Nanobody design against an IDEAL domain-containing protein

The starting design is a 113-residue nanobody (VHH), modelled against a mostly helical site on an IDEAL domain-containing protein from Bacillaceae. All structures and binding effects here are computed predictions, not experimental measurements. Numbering is sequential along each chain, with no antibody scheme.

Target sequence: MREKKSYTEIMKSHGKDQKLLHDATMIDVYIQMVIDSAIYDRKKELLLQKIDAALDCRNNELFMNLSQEYNNLLKLSS

Starting design: QVQLQESGGGLVQAGGSLRLSCAASGNIRSFDAMGWYRQAPGKEREFVAAIGRRGGTLYADSVKGRFTISRDNAKNTVYLQMNSLKPEDTAVYYCASFRNGYWGQGTQVTVSS

Folding the sequences together gives this model.
Amino acid sequence: MREKKSYTEIMKSHGKDQKLLHDATMIDVYIQMVIDSAIYDRKKELLLQKIDAALDCRNNELFMNLSQEYNNLLKLSS
Amino acid sequence: QVQLQESGGGLVQAGGSLRLSCAASGNIRSFDAMGWYRQAPGKEREFVAAIGRRGGTLYADSVKGRFTISRDNAKNTVYLQMNSLKPEDTAVYYCASFRNGYWGQGTQVTVSS
Repeated sequence: MREKKSYTEIMKSHGKDQKLLHDATMIDVYIQMVIDSAIYDRKKELLLQKIDAALDCRNNELFMNLSQEYNNLLKLSS
Repeated sequence: QVQLQESGGGLVQAGGSLRLSCAASGNIRSFDAMGWYRQAPGKEREFVAAIGRRGGTLYADSVKGRFTISRDNAKNTVYLQMNSLKPEDTAVYYCASFRNGYWGQGTQVTVSS
């Protein structure tokens, strides 16, 4: 069962918790933006490595397909 | 960011030669795959040639044996040597960095018959 001081402490904590929740929400948004950026950068780097490998092997079909995939990835960078 | 500047275009008679340059500048960590594309009026942009970080090359069938892509990493520059030019090669030629997806402003190549 909840204690009486718990209600009063909850109201004071709620005010502080609302600021902390707001700060945590802003931090969560920022963290998600960083994660999304890192995933995007990783996909870019992998495709660039595959494009280089296709050029090393002089594989035209693979190069053209990877280049299309890479261009599509750049268009999704929002 | 990497910035690209094409140069070397112009007017040339059929059978002639031109050498295009693409100077890359800006925050360059490693010189990635680069390419040349071209666009004639009323047509879609088409692939011409590409060169990889380790020097591997590919060419469109329409230019094989006539065009040579090369790079000078010390100058951060990619070249397109165009020989045996045909009127069909008339287009704006764009240099592209695969990493950044940036195109230069293009350089006009006009081949008269």

The binder's framework F47 rests on target F63 and M64. In CDR2, A50 also meets target F63, while L58 lies against target L55, R58, N59, N60 and F63. The backbone of binder R53 hydrogen-bonds to target D52, and binder R54 forms a salt bridge with target D56. In CDR3, F98 touches target F63, R99 pairs with target E45 and leans on target L48, and both hydrogen-bond through their backbones to target Y70. Each round makes replacements in the binder and compares the result with the baseline, the best design so far.

Round 1. Once T57→P is introduced in CDR2, the binder is predicted to bind more weakly. The threonine only grazes target L55 and R58, and the proline variant cannot be placed reliably on the target. Proline restricts the backbone and removes its amide hydrogen, which may disturb the stretch that positions binder L58. The baseline stays.

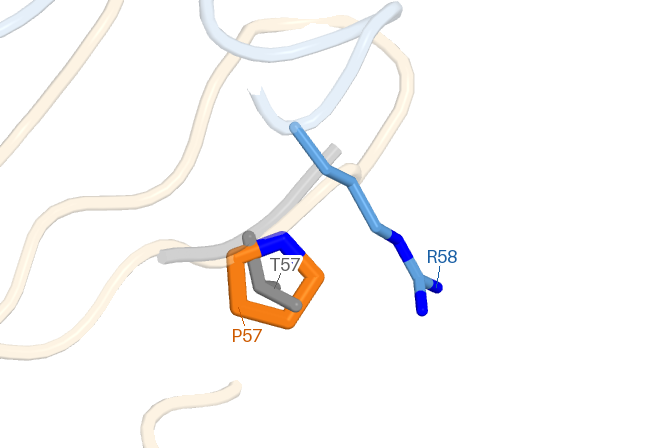
T57→P near target R58, with the old side chain in gray, the new one in orange and target residues in blue. Here and below, any dashes link polar atoms that lie close in one sampled model; the description keeps to bonds found in a majority of the models.

Round 2. For G56→F in CDR2, the predicted binding outlook is negative. The glycine lightly touches target L55 and D56, whereas the variant has no dependable bound model. There may be little room for a side chain here, or the loop may need a backbone shape that glycine adopts most easily. The replacement is dropped.

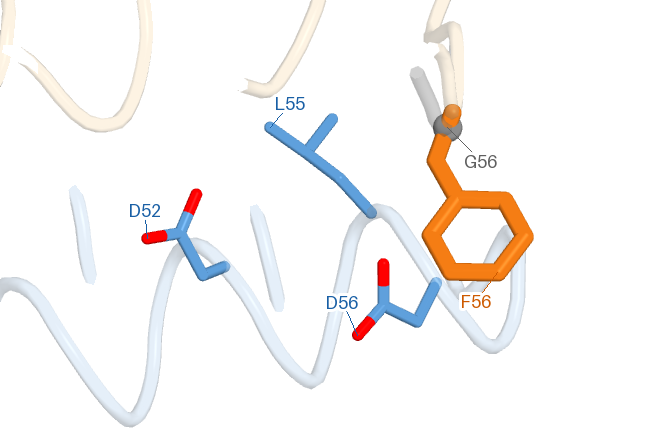
G56→F laid onto the earlier design's pose, with target D52, L55 and D56.

Round 3. Against the baseline, A33→Q in CDR1 together with G101→P in CDR3 is predicted to make a better binder. Where the alanine barely reached target I51 and L55, the glutamine hydrogen-bonds to the backbone of target L48 and lies against target D52. The proline turns a glancing contact with target L74 into nonpolar packing. Both seem to use surface the smaller residues left open, although binder F98 loses its backbone bond to target Y70. Neither can be credited alone, and both enter the baseline.

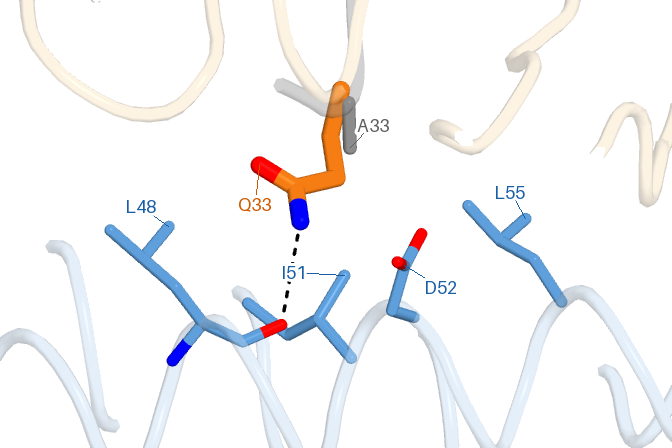
A33→Q with target L48, I51, D52 and L55.

Round 4. The affinity of the F98→S variant is estimated to be far lower than the baseline's. This CDR3 phenylalanine sits against target F63, and with serine no convincing complex emerges. A small polar side chain probably cannot cover that hydrophobic surface. F98 is kept.

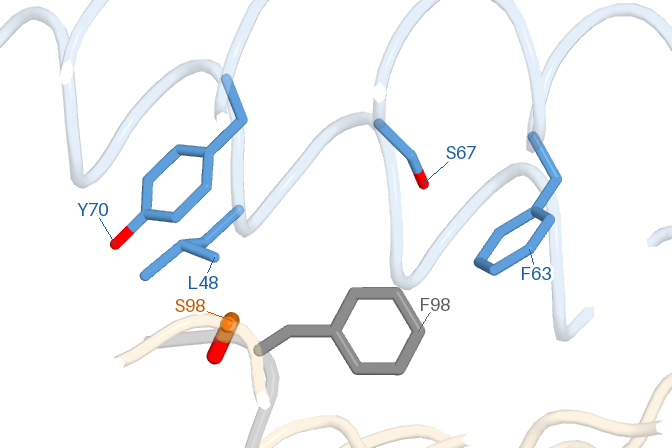
F98→S with target L48, F63, S67 and Y70.

Round 5. With G56→D, the binder is predicted to become much weaker. The glycine's light contact with target L55 and D56 gives way to an uncertain placement. Repulsion from target D56 could contribute, but uncharged phenylalanine also scored lower, so the loss of glycine itself is the simpler inference. The baseline is unchanged.

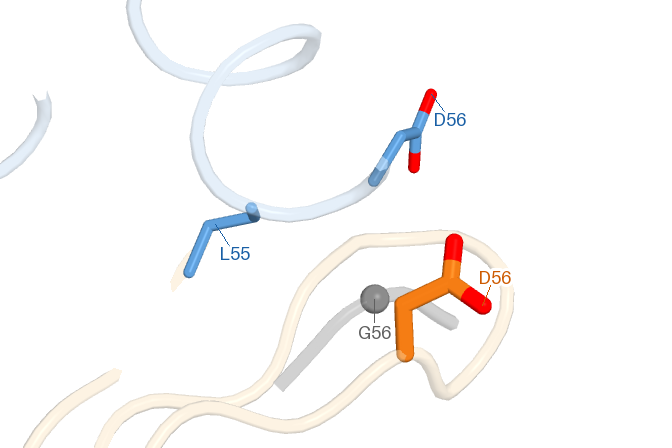
G56→D beside target L55 and D56.

Round 6. The computed outlook for L58→R in CDR2 is weaker binding. The leucine nestles among target L55, R58, N59, N60 and F63, while the arginine variant finds no clear binding position. A long, charged side chain likely suits this partly hydrophobic niche poorly, especially beside the target's own R58. The leucine stays.

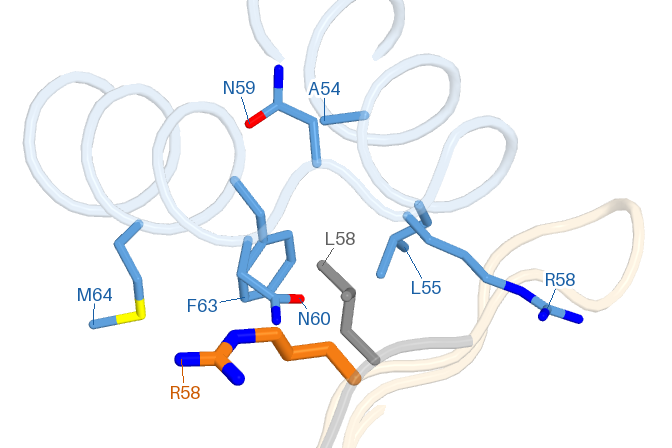
L58→R among target A54, L55, R58, N59, N60, F63 and M64.

Round 7. R54→T in CDR2 is predicted to leave binding about where the baseline has it. The arginine, by now salt-bridged to target D52 and D56, gives way to a threonine that hydrogen-bonds to target D56. Binder Q33 gains packing on target L48, and the backbone of binder G56 bonds to target D56. These gains may offset the lost charge pairing, which appears dispensable here. The replacement is not carried forward.

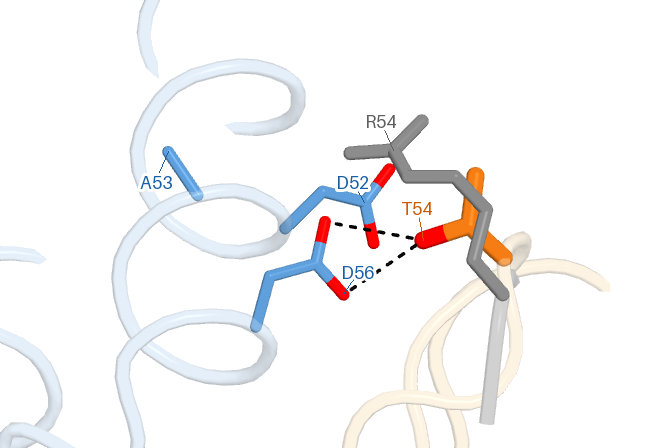
R54→T with target D52, A53 and D56.

Round 8. The variant carrying R54→D and R99→P has an estimated affinity far below the baseline's. Its pose is too uncertain to read contacts from. Aspartate would bring a negative charge toward target D52 and D56, and proline cannot reproduce the salt bridge from binder R99 to target E45. Either could be responsible, and both are discarded.

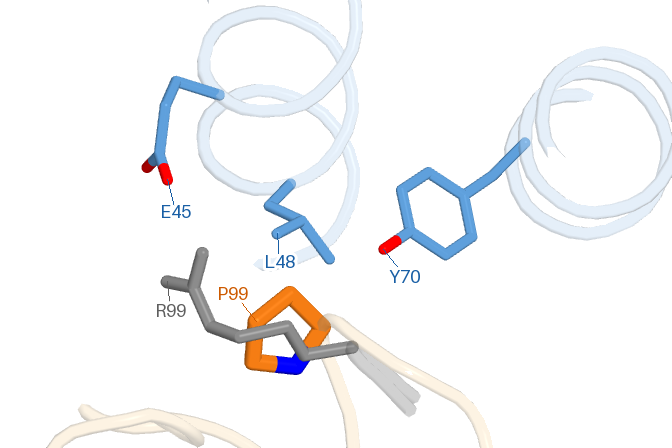
R99→P laid onto the earlier design's pose, with target E45, L48 and Y70.

Round 9. Once R54→Q and R99→I are introduced, predicted binding becomes much weaker. The baseline arginines pair with target D52 and D56 and with target E45, respectively, and without them the model settles on no trustworthy arrangement. Since position 54 tolerates neutral threonine, suspicion falls on position 99, where isoleucine offers nonpolar bulk but no charge. The round does not separate the two, and neither is kept.

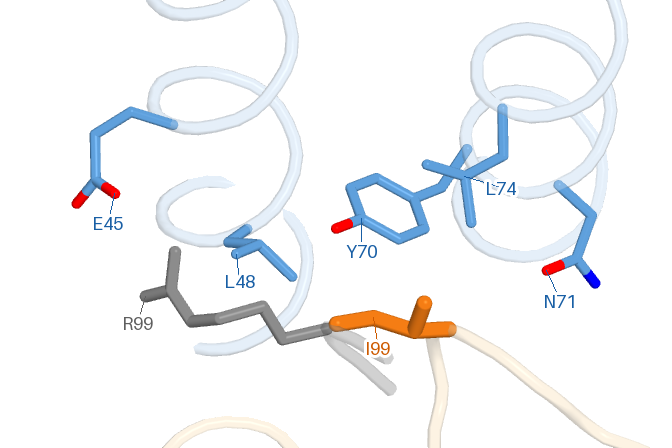
R99→I with target E45, L48, Y70, N71 and L74.

Round 10. For R99→P alone, the predicted binding outlook is strongly negative. The arginine pairs with target E45, lies along target L48 and bonds through its backbone to target Y70, whereas the proline variant cannot be docked with confidence. This replacement is therefore enough to account for round 8. Lost charge and reach would fit both proline and isoleucine, and proline may also distort CDR3. R99 remains.

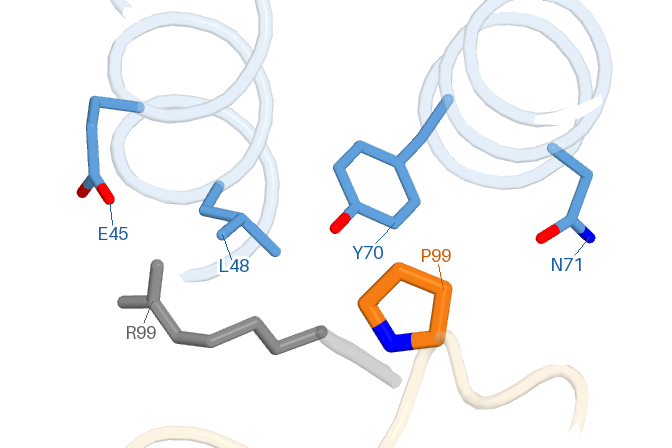
R99→P laid onto the earlier design's pose, with target E45, L48, Y70 and N71.

Round 11. Against the baseline, G56→R is predicted to give a far poorer binder. The glycine skims target L55 and D56, and although arginine could in principle pair with that aspartate, no reliable complex results. With both charges faring badly, space or backbone shape is a likelier cause than electrostatics. The glycine is retained.

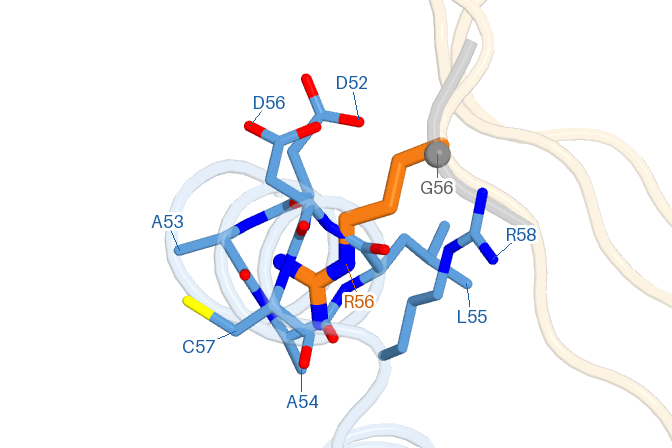
G56→R laid onto the earlier design's pose, with target residues D52 through R58.

Round 12. The A50→V variant's affinity is estimated to be close to the baseline's. The larger CDR2 side chain keeps target F63 and also reaches target L55. Binder Q33 gains packing on target I51 and L55, and binder F98 on target L48. However, binder R99 loses its backbone bond to target Y70, and binder P101 its packing on target L74. The extra bulk seems to redistribute contact with no net benefit, so alanine stays.

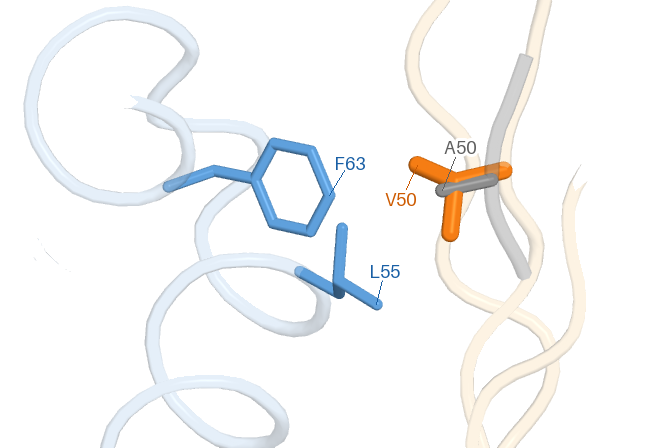
A50→V with target L55 and F63.

Round 13. With G52→N in CDR2, the binder is predicted to become tighter. The glycine hardly meets target D52 and L55, but asparagine hydrogen-bonds to the backbone of target D52 and to target D56 while resting on target L55. A short amide appears well suited to this mixed polar and nonpolar spot.

Elsewhere, binder F98 gains packing on target I51 and recovers its backbone bond to target Y70, while the backbone of binder R99 switches from target Y70 to K44. Binder Q33 loses its bond to the backbone of target L48, and binder R53 its bond to target D52. This variant becomes the baseline.

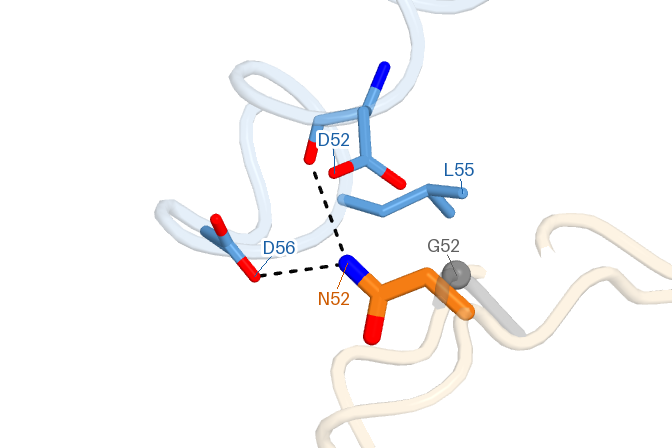
G52→N with target D52, L55 and D56.

Round 14. The computed outlook for D32→K in CDR1 with R54→H in CDR2 is much weaker binding. The aspartate only brushes target D52, and the lysine makes no lasting contact despite its complementary charge. Histidine trades the salt bridges with target D52 and D56 for a hydrogen bond to target D56. Threonine made a similar trade without penalty, so the contacts do not explain the drop, and neither replacement can be singled out. Both are dropped.

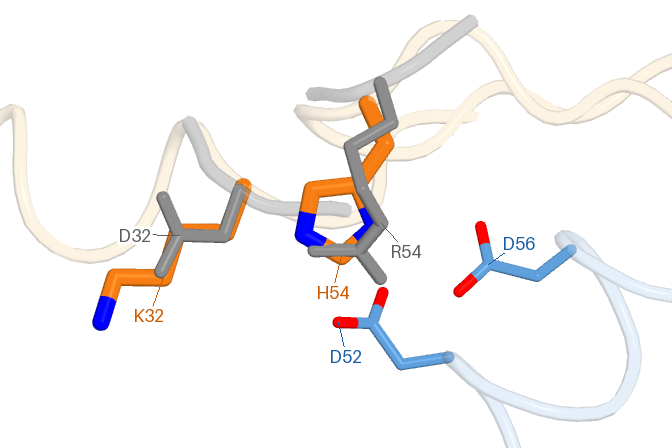
R54→H and D32→K with target D52 and D56.

Round 15. Against the baseline, T57→A is predicted to yield a better binder. Alanine, like threonine, only grazes target L55 and R58, so the contacts offer no explanation. Taken with the proline result, this may reflect a preference for a small residue that leaves the backbone unconstrained. A57 joins the baseline.

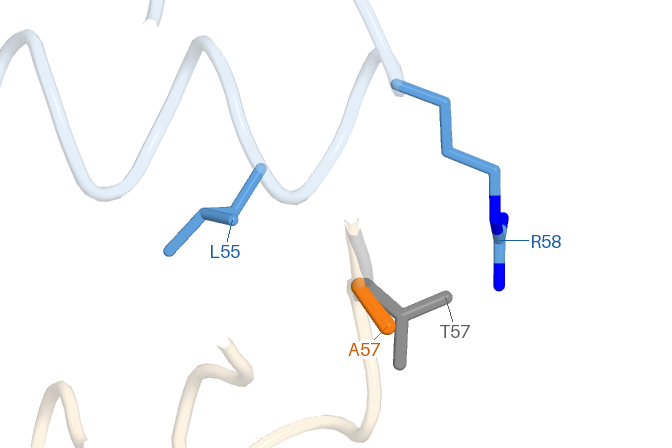
T57→A near target L55 and R58.

Round 16. The Q33→K variant's affinity is estimated to be far lower than the baseline's. Glutamine at this stage hydrogen-bonds to and rests on target D52. Lysine forms a salt bridge there and packs against target L48, I51, D52 and L55. Yet binder D32 ends up close to the like-charged target D52, and binder R29 loses a salt bridge that the baseline makes with target E45. Those costs, and perhaps the partial burial of a charge among hydrophobic residues, may outweigh the added contact. Q33 is kept.

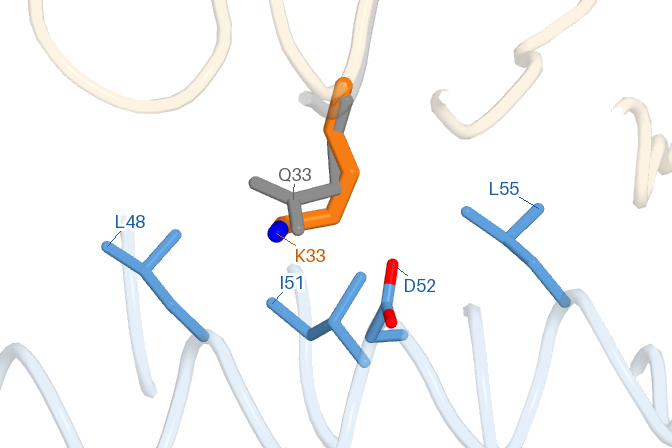
Q33→K with target L48, I51, D52 and L55.

Round 17. Once F98→I and N100→H are introduced in CDR3, predicted binding is neither tighter nor weaker. Isoleucine preserves the packing on target I51 and F63 but not the backbone bond to target Y70. The asparagine's faint contact with target K44 gives way to no consistent contact for histidine. Binder R99 loses its backbone bond to target K44, while binder Q33 gains packing on target L55 and the backbone of binder Y59 bonds to target N60. Set beside serine, this suggests that position 98 needs hydrophobic bulk more than a ring, though isoleucine is not tested alone. The baseline stands.

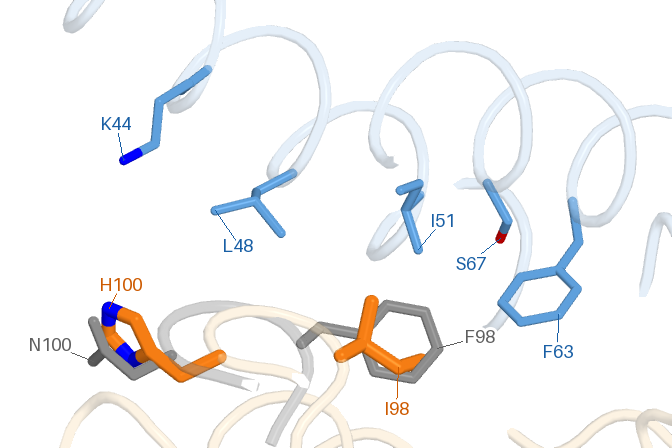
F98→I and N100→H with target K44, L48, I51, F63 and S67.

Round 18. For G56→I, the predicted binding outlook is strongly negative. Isoleucine presses on target D56 and R58, which glycine only skims along with target L55. Meanwhile binder N52 loses its bond to the backbone of target D52, binder L58 its packing on target N59, and binder F98 its packing on target I51. A side chain here seems to push its neighbours out of place, which could also explain the other replacements at this position. It is not adopted.

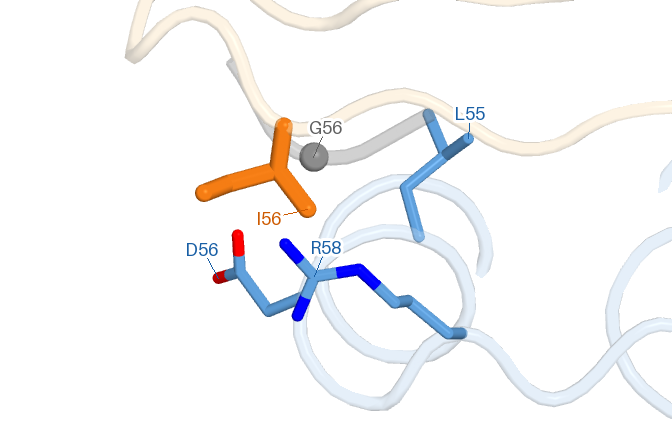
G56→I with target L55, D56 and R58.

The best design overall is that of round 15, carrying A33→Q, G52→N, T57→A and G101→P. It is predicted to bind far better than the starting design, with moderate confidence in the modelled interface.

Final design: QVQLQESGGGLVQAGGSLRLSCAASGNIRSFDQMGWYRQAPGKEREFVAAINRRGGALYADSVKGRFTISRDNAKNTVYLQMNSLKPEDTAVYYCASFRNPYWGQGTQVTVSS

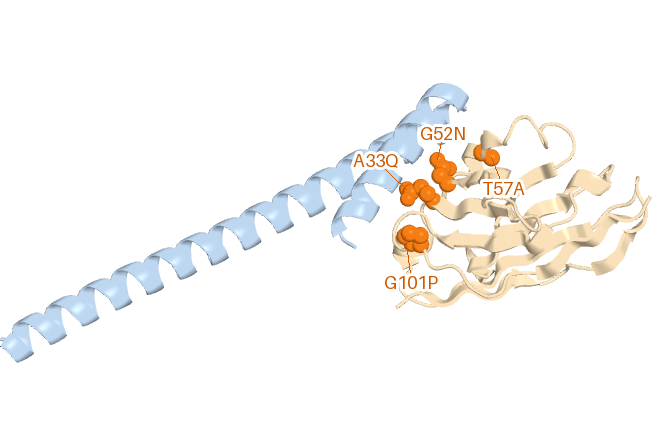
The whole final complex, with the target in pale blue, the binder in pale orange and side chains that differ from the start as orange spheres.

For this target, the predictions favor nonpolar cover over I51, L55, F63 and M64. On the binder, that means F47, a small residue such as alanine or valine at 50, leucine at 58 and a bulky hydrophobic residue at 98, with P101 extending the cover to target L74. Around target D52 and D56, they favor neutral amides at binder positions 33 and 52, and arginine or threonine at 54. Toward target E45, they favor keeping binder R99, which also lies along target L48, and the accompanying salt bridge from binder R29. Within CDR2, glycine is preferred at 56 and alanine at 57.

The predictions argue against every side chain tried at binder position 56, proline at 57 or 99, serine at 98, arginine at 58 and lysine at 33. Placing a positive charge near the target's aspartates does not by itself improve predicted binding, and added contacts seem to help only when the rest of the interface accommodates them.